Researcher: The target is a bacterial winged helix-turn-helix transcriptional regulator: MKPSPSTEDGLAWAPDPNATMGSLTGTLSSLLRIPFEAQASRVYKALATSGYPEIREAHGAVFRHLPLVGASVSDLARRAGMAKQSMGYLVDSLVSLGYLEIRKDPSDRRVNIVQMSPKGIEMMRIATDIGKRIENEWAERMGVVEMGSLRALLKLLASSIPDLANADADPETRPPADVSSN

The starting design is a 67-residue minibinder: MEEVEMSVETLVLTLKLYYEILVDNGDVDPEELGEKIEDITERAEEAETDEELYALAYEFADWIAEQ

This is the structural model for those sequences.
């Protein structure tokens, strides 16, 4: 049997067939998205083997935008930049699986507030731990000083973005009731 | 489905998660955050209504926003 090294060599110089316009442009958004998606993918795969096989990467949109006090589905959709119906589907799935709970807003009992259940809180703690381990692994490859500098610059960039910095921590801008959003 | 109430246990677990994240990120003074969480926790354990627990959660969220 003859080896066929020329076929593999021929494919070695071909353009990456999985390249996208995002991966090719090197825009800031694509540079941020690549490590974000890589970490998220690994976190959710590790969660599956850590006792949370029902949690999928799409569910991350809920947990990333859920404030401490909870939020309505309408508020979550707005925070995540998603259609209300799409966010509603994710929330309903997580409630059914026991990761989220629904309660009434005591100041307006017509409003349903989504919050994490104890099961959801424990899953998030484990997810955060996995994320820290991945970051440490990357620091070993790219340099601990370099990872520290990257974190500092990302924090500086985030503090320069006024609208996102206010969404999770300013309940005074939250509407008291979401009864008019149809 | 039955209406779910905010419990002291759920509030305390959430505050502990926030402690771990915020301290690890270096965004707040660990001593100040720990003192605030202890204060909220003690008052939550004395709360008699869901409205009181909800108000404590908003107080903590407001405090975080000021840091």
């Amino acid at each position: 049997m003859k080896p066929s090294p020329s076929t593999e060599d021929g494919l070695a110089w071909a353009p990456d067939p999985n390249a996208t316009m995002g991966s090719l442009t090197g825009t800031l958004s694509s540079l941020l998205r690549i490590p974000f998606e890589a970490q998220a993918s690994r976190v959710y795969k590790a969660l599956a083997t850590s006792g949370y096989p029902e949690i999928r990467e799409a569910h991350g949109a809920v947990f990333r935008h859920l404030p401490l006090v909870g939020a309505s589905v309408s508020d979550l959709a707005r925070r995540a930049g998603m259609a209300k119906q799409s966010m509603g589907y994710l929330v309903d799935s997580l409630v059914s699986l026991g990761y989220l709970e629904i309660r009434k807003d005591p100041s307006d009992r017509r409003v349903n507030i989504v919050q994490m259940s104890p099961k959801g809180i424990e899953m998030m703690r484990i997810a955060t731990d996995i994320g820290k381990r991945i970051e440490n692994e990357w620091a070993e490859r790219m340099g601990v000083v370099e990872m520290g500098s990257l974190r500092a610059l990302l924090k500086l960039l985030a503090s320069s973005i006024p609208d996102l910095a206010n969404a999770d921590a300013d309940p005074e801008t939250r509407p008291p009731a979401d009864v008019s959003s149809n | 489905m039955e209406e779910v109430e905010m419990s002291v246990e759920t509030l305390v677990l959430t505050l502990k998660l926030y402690y771990e994240i915020l301290v690890d990120n270096g965004d707040v003074d660990p001593e100040e955050l720990g003192e605030k969480i202890e204060d909220i926790t003690e008052r939550a354990e004395e709360a008699e209504t869901d409205e009181e627990l909800y108000a404590l959660a908003y107080e903590f969220a407001d405090w975080i926003a000021e840091q």

What is the site like?

Modeller: The target offers nonpolar surface at loop residues Leu68, Val69 and Pro106, strand residues Ile113 and Met116, and helix residues Pro118 and Ile121. Its charged groups there include Glu101, Arg103, Arg109, Lys132, Arg151 and Lys155. All structures here are computed, so every effect on binding is a prediction rather than a measurement.

Researcher: The first candidate carries p.Leu13Phe, in the binder's helix 1. What happens?

Modeller: The starting design has no reliable placement on the target, so Leu13 has no assignable partners. The substitution is predicted to impair binding and is dropped. The placement remains uncertain, so contacts cannot explain why.

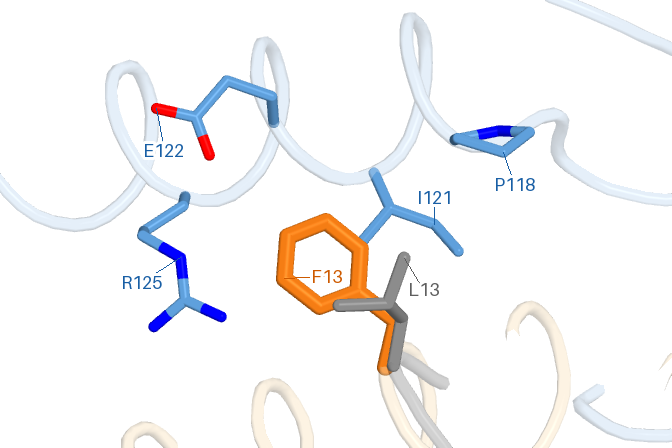
Binder p.Leu13Phe, with the old side chain gray, the new one orange, and target Pro118, Ile121, Glu122 and Arg125 blue. Here and below, any dashes link polar atoms that lie close in one sampled model; a bond that most other predictions lack is treated as absent in the text.

Researcher: What about p.Thr14His in helix 1 together with p.Ile64Leu in helix 3?

Modeller: Neither old residue has defined contacts. The modelled interaction gets stronger, and both substitutions carry forward. His14 lies against target Leu68, Met116 and Ile121, while Leu64 makes no consistent contact. That suggests His14 helps seat the binder, but neither change is tested alone.

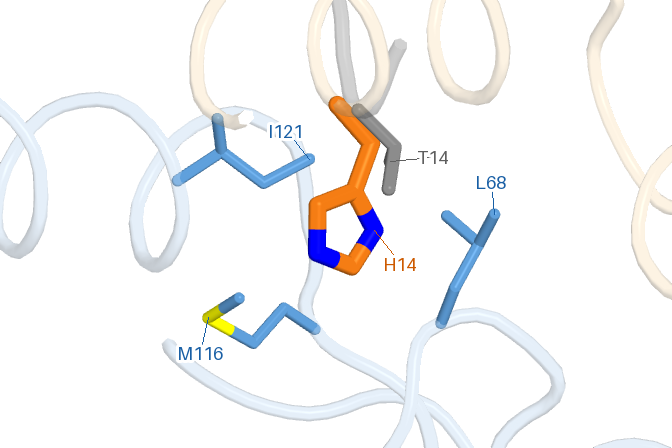
Binder p.Thr14His beside target Leu68, Met116 and Ile121.

Researcher: In helix 3, Tyr58 rests on target Val69. What does p.Tyr58Arg do?

Modeller: It is predicted to boost binding, and it stays. Arg58 still touches Val69 and adds a salt bridge to target Glu172. Arginine probably suits this spot because it combines a nonpolar stem with a positive tip.

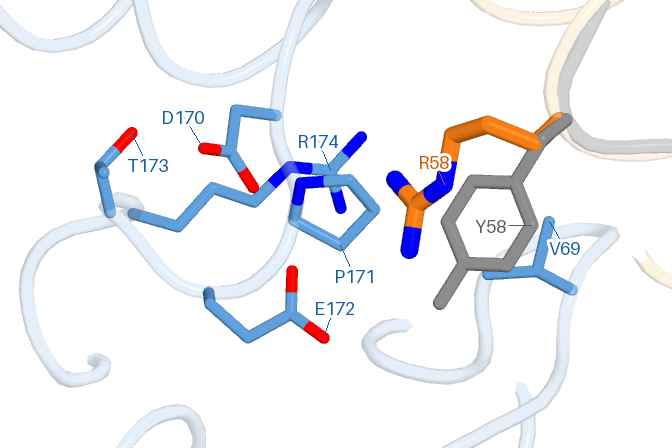
Binder p.Tyr58Arg with target Val69 and Asp170 through Arg174.

Researcher: And p.Tyr18Trp, where the helix 1 tyrosine touches target Leu68?

Modeller: The modelled interaction gets weaker, so Tyr18 stays. Tryptophan reaches target Leu68 and Pro175, but binder Arg58 loses target Val69. The larger ring may disturb the fit along that loop.

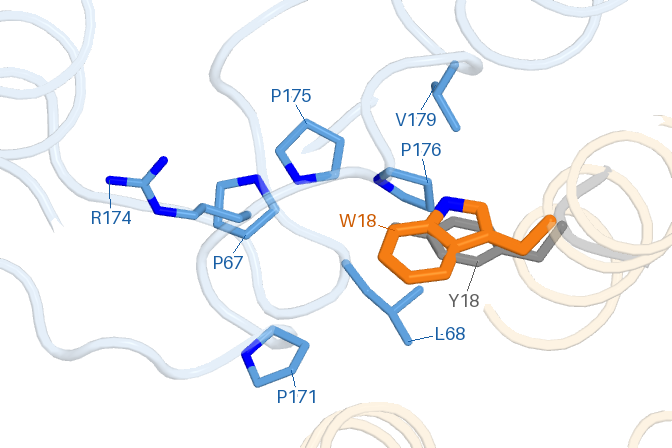
Binder p.Tyr18Trp with target residues including Pro67, Leu68 and Pro175.

Researcher: Tyr54, in helix 3, meets target Val69, Arg103 and Pro106. How does p.Tyr54Phe fare?

Modeller: Predicted binding is about the same, and tyrosine is retained. The binder shifts, yet phenylalanine keeps those partners, suggesting that the ring matters more than the hydroxyl.

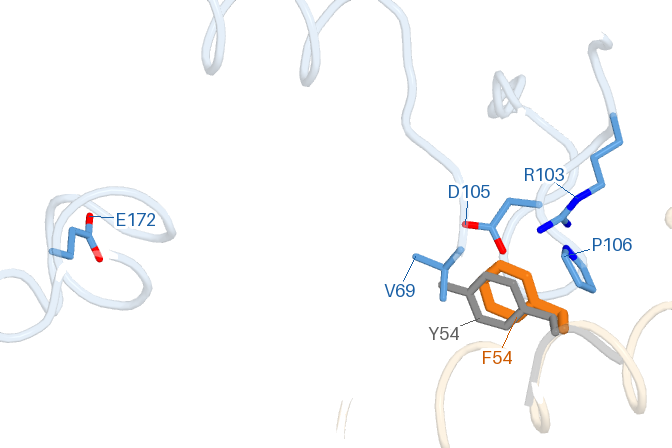
Binder p.Tyr54Phe with target residues including Val69, Arg103 and Pro106.

Researcher: Nearby, binder Glu51 leans on target Pro106. What about p.Glu51Ala?

Modeller: The modelled interaction hardly changes, so it is not adopted. Alanine still reaches Pro106, which apparently needs no long side chain. A salt bridge appears between binder Glu3 and target Arg109, without evident net benefit.

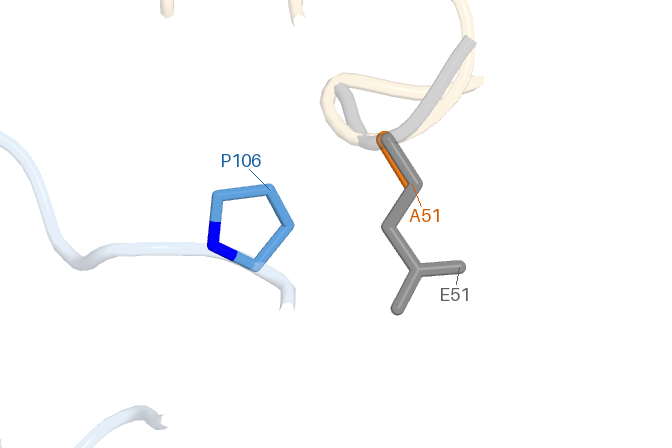
Binder p.Glu51Ala beside target Pro106.

Researcher: Asn25, in helix 1, hydrogen-bonds to target Arg151. What follows from p.Asn25Leu?

Modeller: It is predicted to destabilize the complex and is discarded. Leucine only grazes Arg151, and its side chain cannot hydrogen-bond, which likely accounts for the loss.

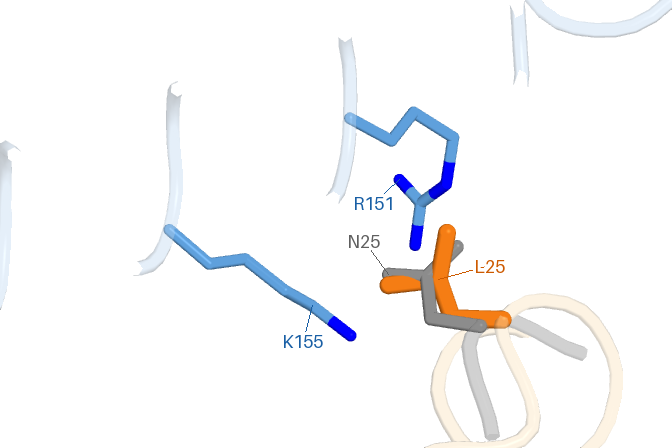
Binder p.Asn25Leu with target Arg151 and Lys155.

Researcher: At the other end of that helix, Met6 lies against target Arg103. What about p.Met6His?

Modeller: This is predicted to improve binding, giving a new best design so far. His6 touches target Glu101 and Pro118 and hydrogen-bonds to the glutamate. That bond plausibly helps, although the binder also repositions and its Tyr54 leaves target Arg103.

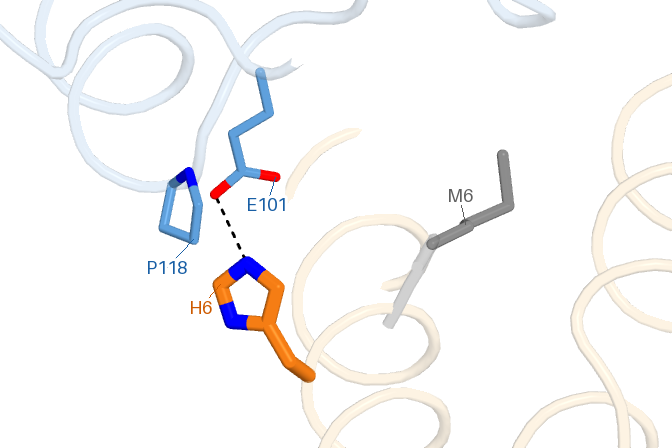
Binder p.Met6His near target Glu101 and Pro118, with the old binder overlaid on the new pose.

Researcher: Leu11, also in helix 1, just brushes target Leu68. What does p.Leu11Phe give?

Modeller: A weaker modelled interaction, so leucine stays. Phe11 does settle against Leu68, but binder Asn25 loses a backbone hydrogen bond with target Lys155 while gaining packing against target Arg151. Extra bulk here may unsettle the far end of the helix.

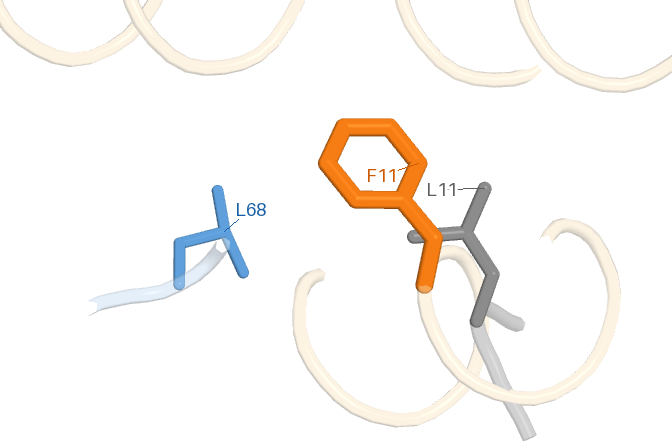
Binder p.Leu11Phe beside target Leu68.

Researcher: Ala57 contacts target Leu68 from helix 3. How about p.Ala57Arg?

Modeller: The modelled interaction gets much stronger, and the substitution is kept. Arg57 hydrogen-bonds to the backbone of target Leu68 and lies along Leu68, Val69 and Gln115. Binder Tyr54 also gains target Ile113. Long reach and a hydrogen-bonding tip probably let arginine fasten this helix to the target loop.

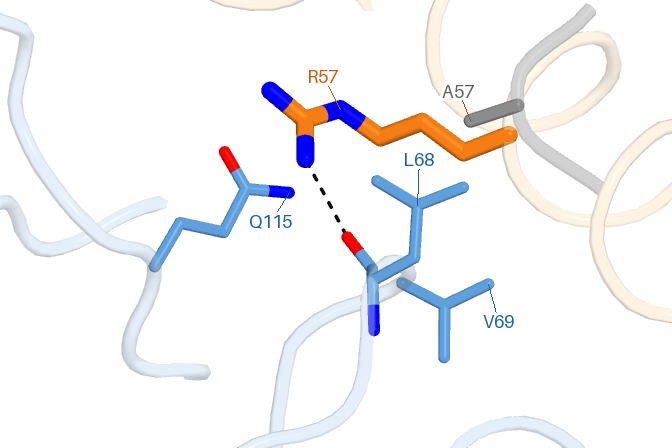
Binder p.Ala57Arg with target Leu68, Val69 and Gln115.

Researcher: In helix 1, Leu13 now covers target Pro118 and Ile121, and Leu17 covers target Ile121 and Arg125. What if p.Leu13Asn and p.Leu17Val come together?

Modeller: The pair is predicted to diminish binding greatly, so both leucines remain. Asn13 scarcely reaches its partners, while Val17 keeps its own. Lost nonpolar packing is a likely cause, but neither substitution can be singled out.

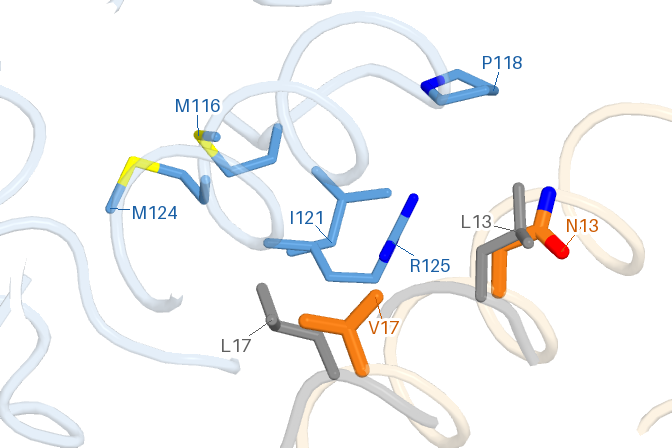
Binder p.Leu13Asn and p.Leu17Val with target residues including Pro118, Ile121 and Arg125.

Researcher: Binder His14 sits against target Leu68, Met116 and Ile121. What does p.His14Gln change?

Modeller: Very little in predicted binding, and histidine stays. Glutamine touches the same residues, so filling this space apparently does not require a ring.

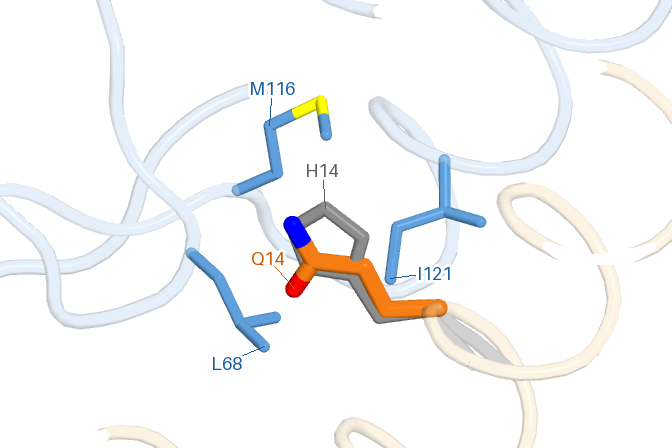
Binder p.His14Gln with target Leu68, Met116 and Ile121.

Researcher: Binder Glu51 now has a salt bridge to target Arg109 as well as its Pro106 contact. How does p.Glu51Ala fare in this setting?

Modeller: Predicted binding is again about level, and Glu51 remains. Alanine keeps Pro106 and gives up the bridge, which therefore seems to contribute little.

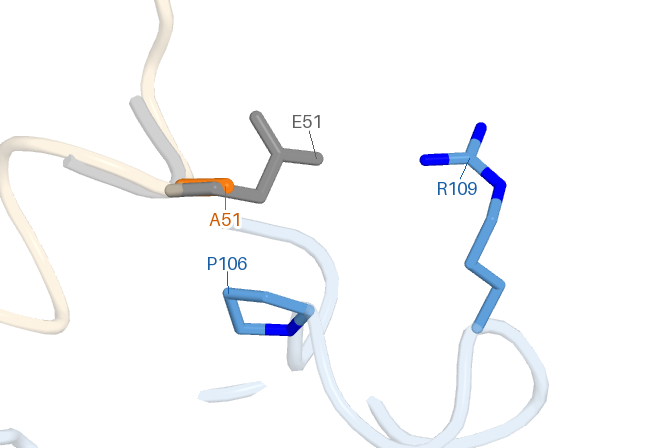
Binder p.Glu51Ala with target Pro106 and Arg109.

Researcher: What about p.Arg57Gln, given that arginine bonds to the target's Leu68 backbone and rests on Leu68, Val69 and Gln115?

Modeller: It is predicted to impair binding and is set aside. Glutamine preserves the hydrogen bond but loses the packing, and binder Tyr54 loses target Ile113. The bond alone seems insufficient to match arginine.

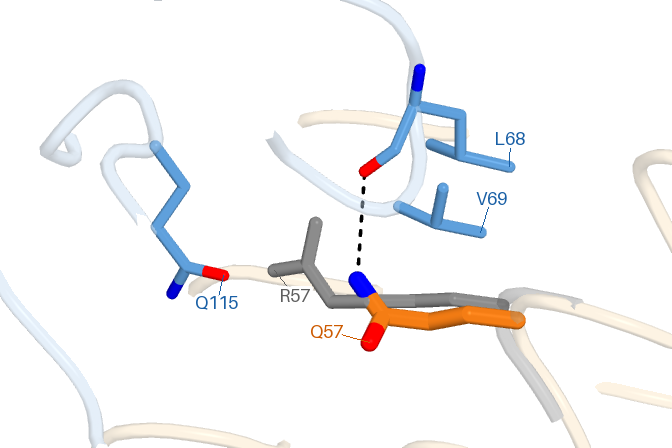
Binder p.Arg57Gln with target Leu68, Val69 and Gln115.

Researcher: Asp24, in helix 1, forms a salt bridge with target Lys132. What comes of p.Asp24Tyr?

Modeller: The modelled interaction holds roughly steady, so aspartate stays. Tyrosine lies against Lys132 instead. Either that offsets the lost charge pair, or neither contact matters much.

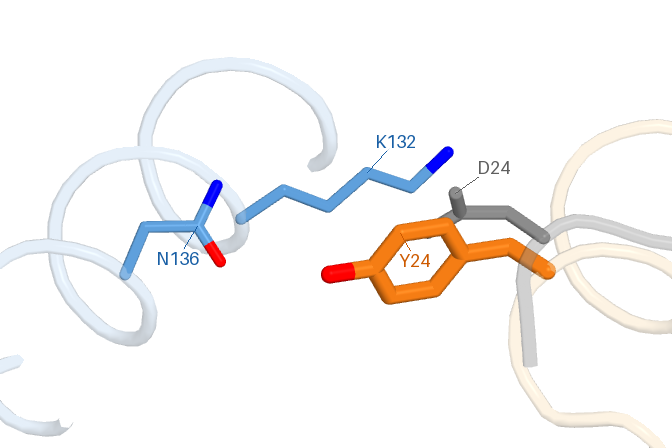
Binder p.Asp24Tyr with target Lys132 and Asn136.

Researcher: And p.Arg57Met, replacing the arginine that engages target Leu68, Val69 and Gln115?

Modeller: That is predicted to destabilize the complex severely, so arginine is retained. Methionine touches Leu68 and Val69 but loses Gln115 and the backbone hydrogen bond. The binder shifts: its Thr10 leaves target Pro118, its Leu17 gains target Met124, and its Tyr54 trades target Ile113 for Arg103. Nonpolar contact alone apparently cannot hold the same arrangement.

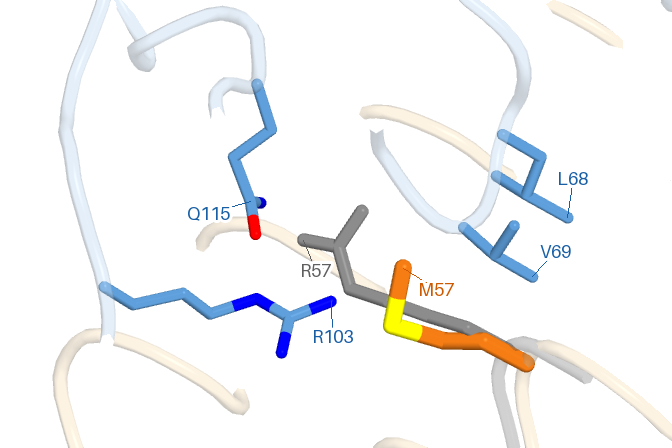
Binder p.Arg57Met with target Leu68, Val69, Arg103 and Gln115.

Researcher: In the best design so far, Arg58's only steady partner is target Val69. What does p.Arg58Asp do?

Modeller: The modelled interaction gets far weaker, and the candidate is dropped. Asp58 hardly reaches Val69. Binder Arg57 loses its packing on target Leu68, and binder Tyr54 exchanges target Val69 and Ile113 for Arg103. Aspartate is probably too short, and nearby target Asp170 and Glu172 may repel it.

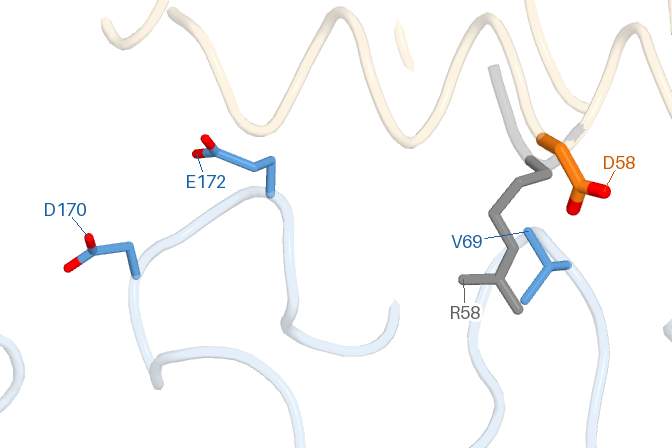
Binder p.Arg58Asp with target Val69, Asp170 and Glu172.

Researcher: Which design comes out best overall?

Modeller: The one combining p.Met6His, p.Thr14His, p.Ala57Arg, p.Tyr58Arg and p.Ile64Leu. It has a confidently modelled interface and is predicted to bind far better than the start: MEEVEHSVETLVLHLKLYYEILVDNGDVDPEELGEKIEDITERAEEAETDEELYALRREFADWLAEQ

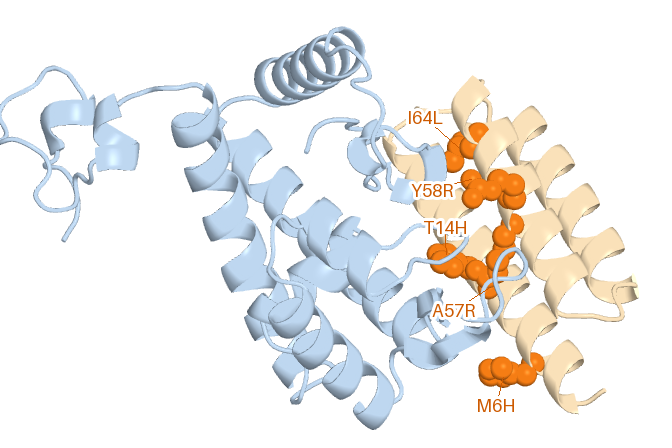
The whole final complex, with the target pale blue, the binder pale orange, and side chains that differ from the start as orange spheres.

Researcher: So what does this target want from a binder?

Modeller: On binder helix 3, the predictions favor arginine at 57, supplying both packing and a backbone hydrogen bond at the target's Leu68 and Val69 loop. They also favor arginine at 58, while either tyrosine or phenylalanine serves at 54.

On helix 1, they favor histidine at 6 facing target Glu101, leucines at 13 and 17 around target Ile121, histidine or glutamine at 14, and a hydrogen-bonding asparagine at 25. The salt bridges from binder positions 24 and 51 appear replaceable.

They argue against larger aromatic side chains at binder positions 11 and 18, and less certainly at 13, where phenylalanine appears only in a design with no settled placement. They also disfavor leucine at 25, glutamine or methionine at 57, aspartate at 58, and asparagine at 13 combined with valine at 17.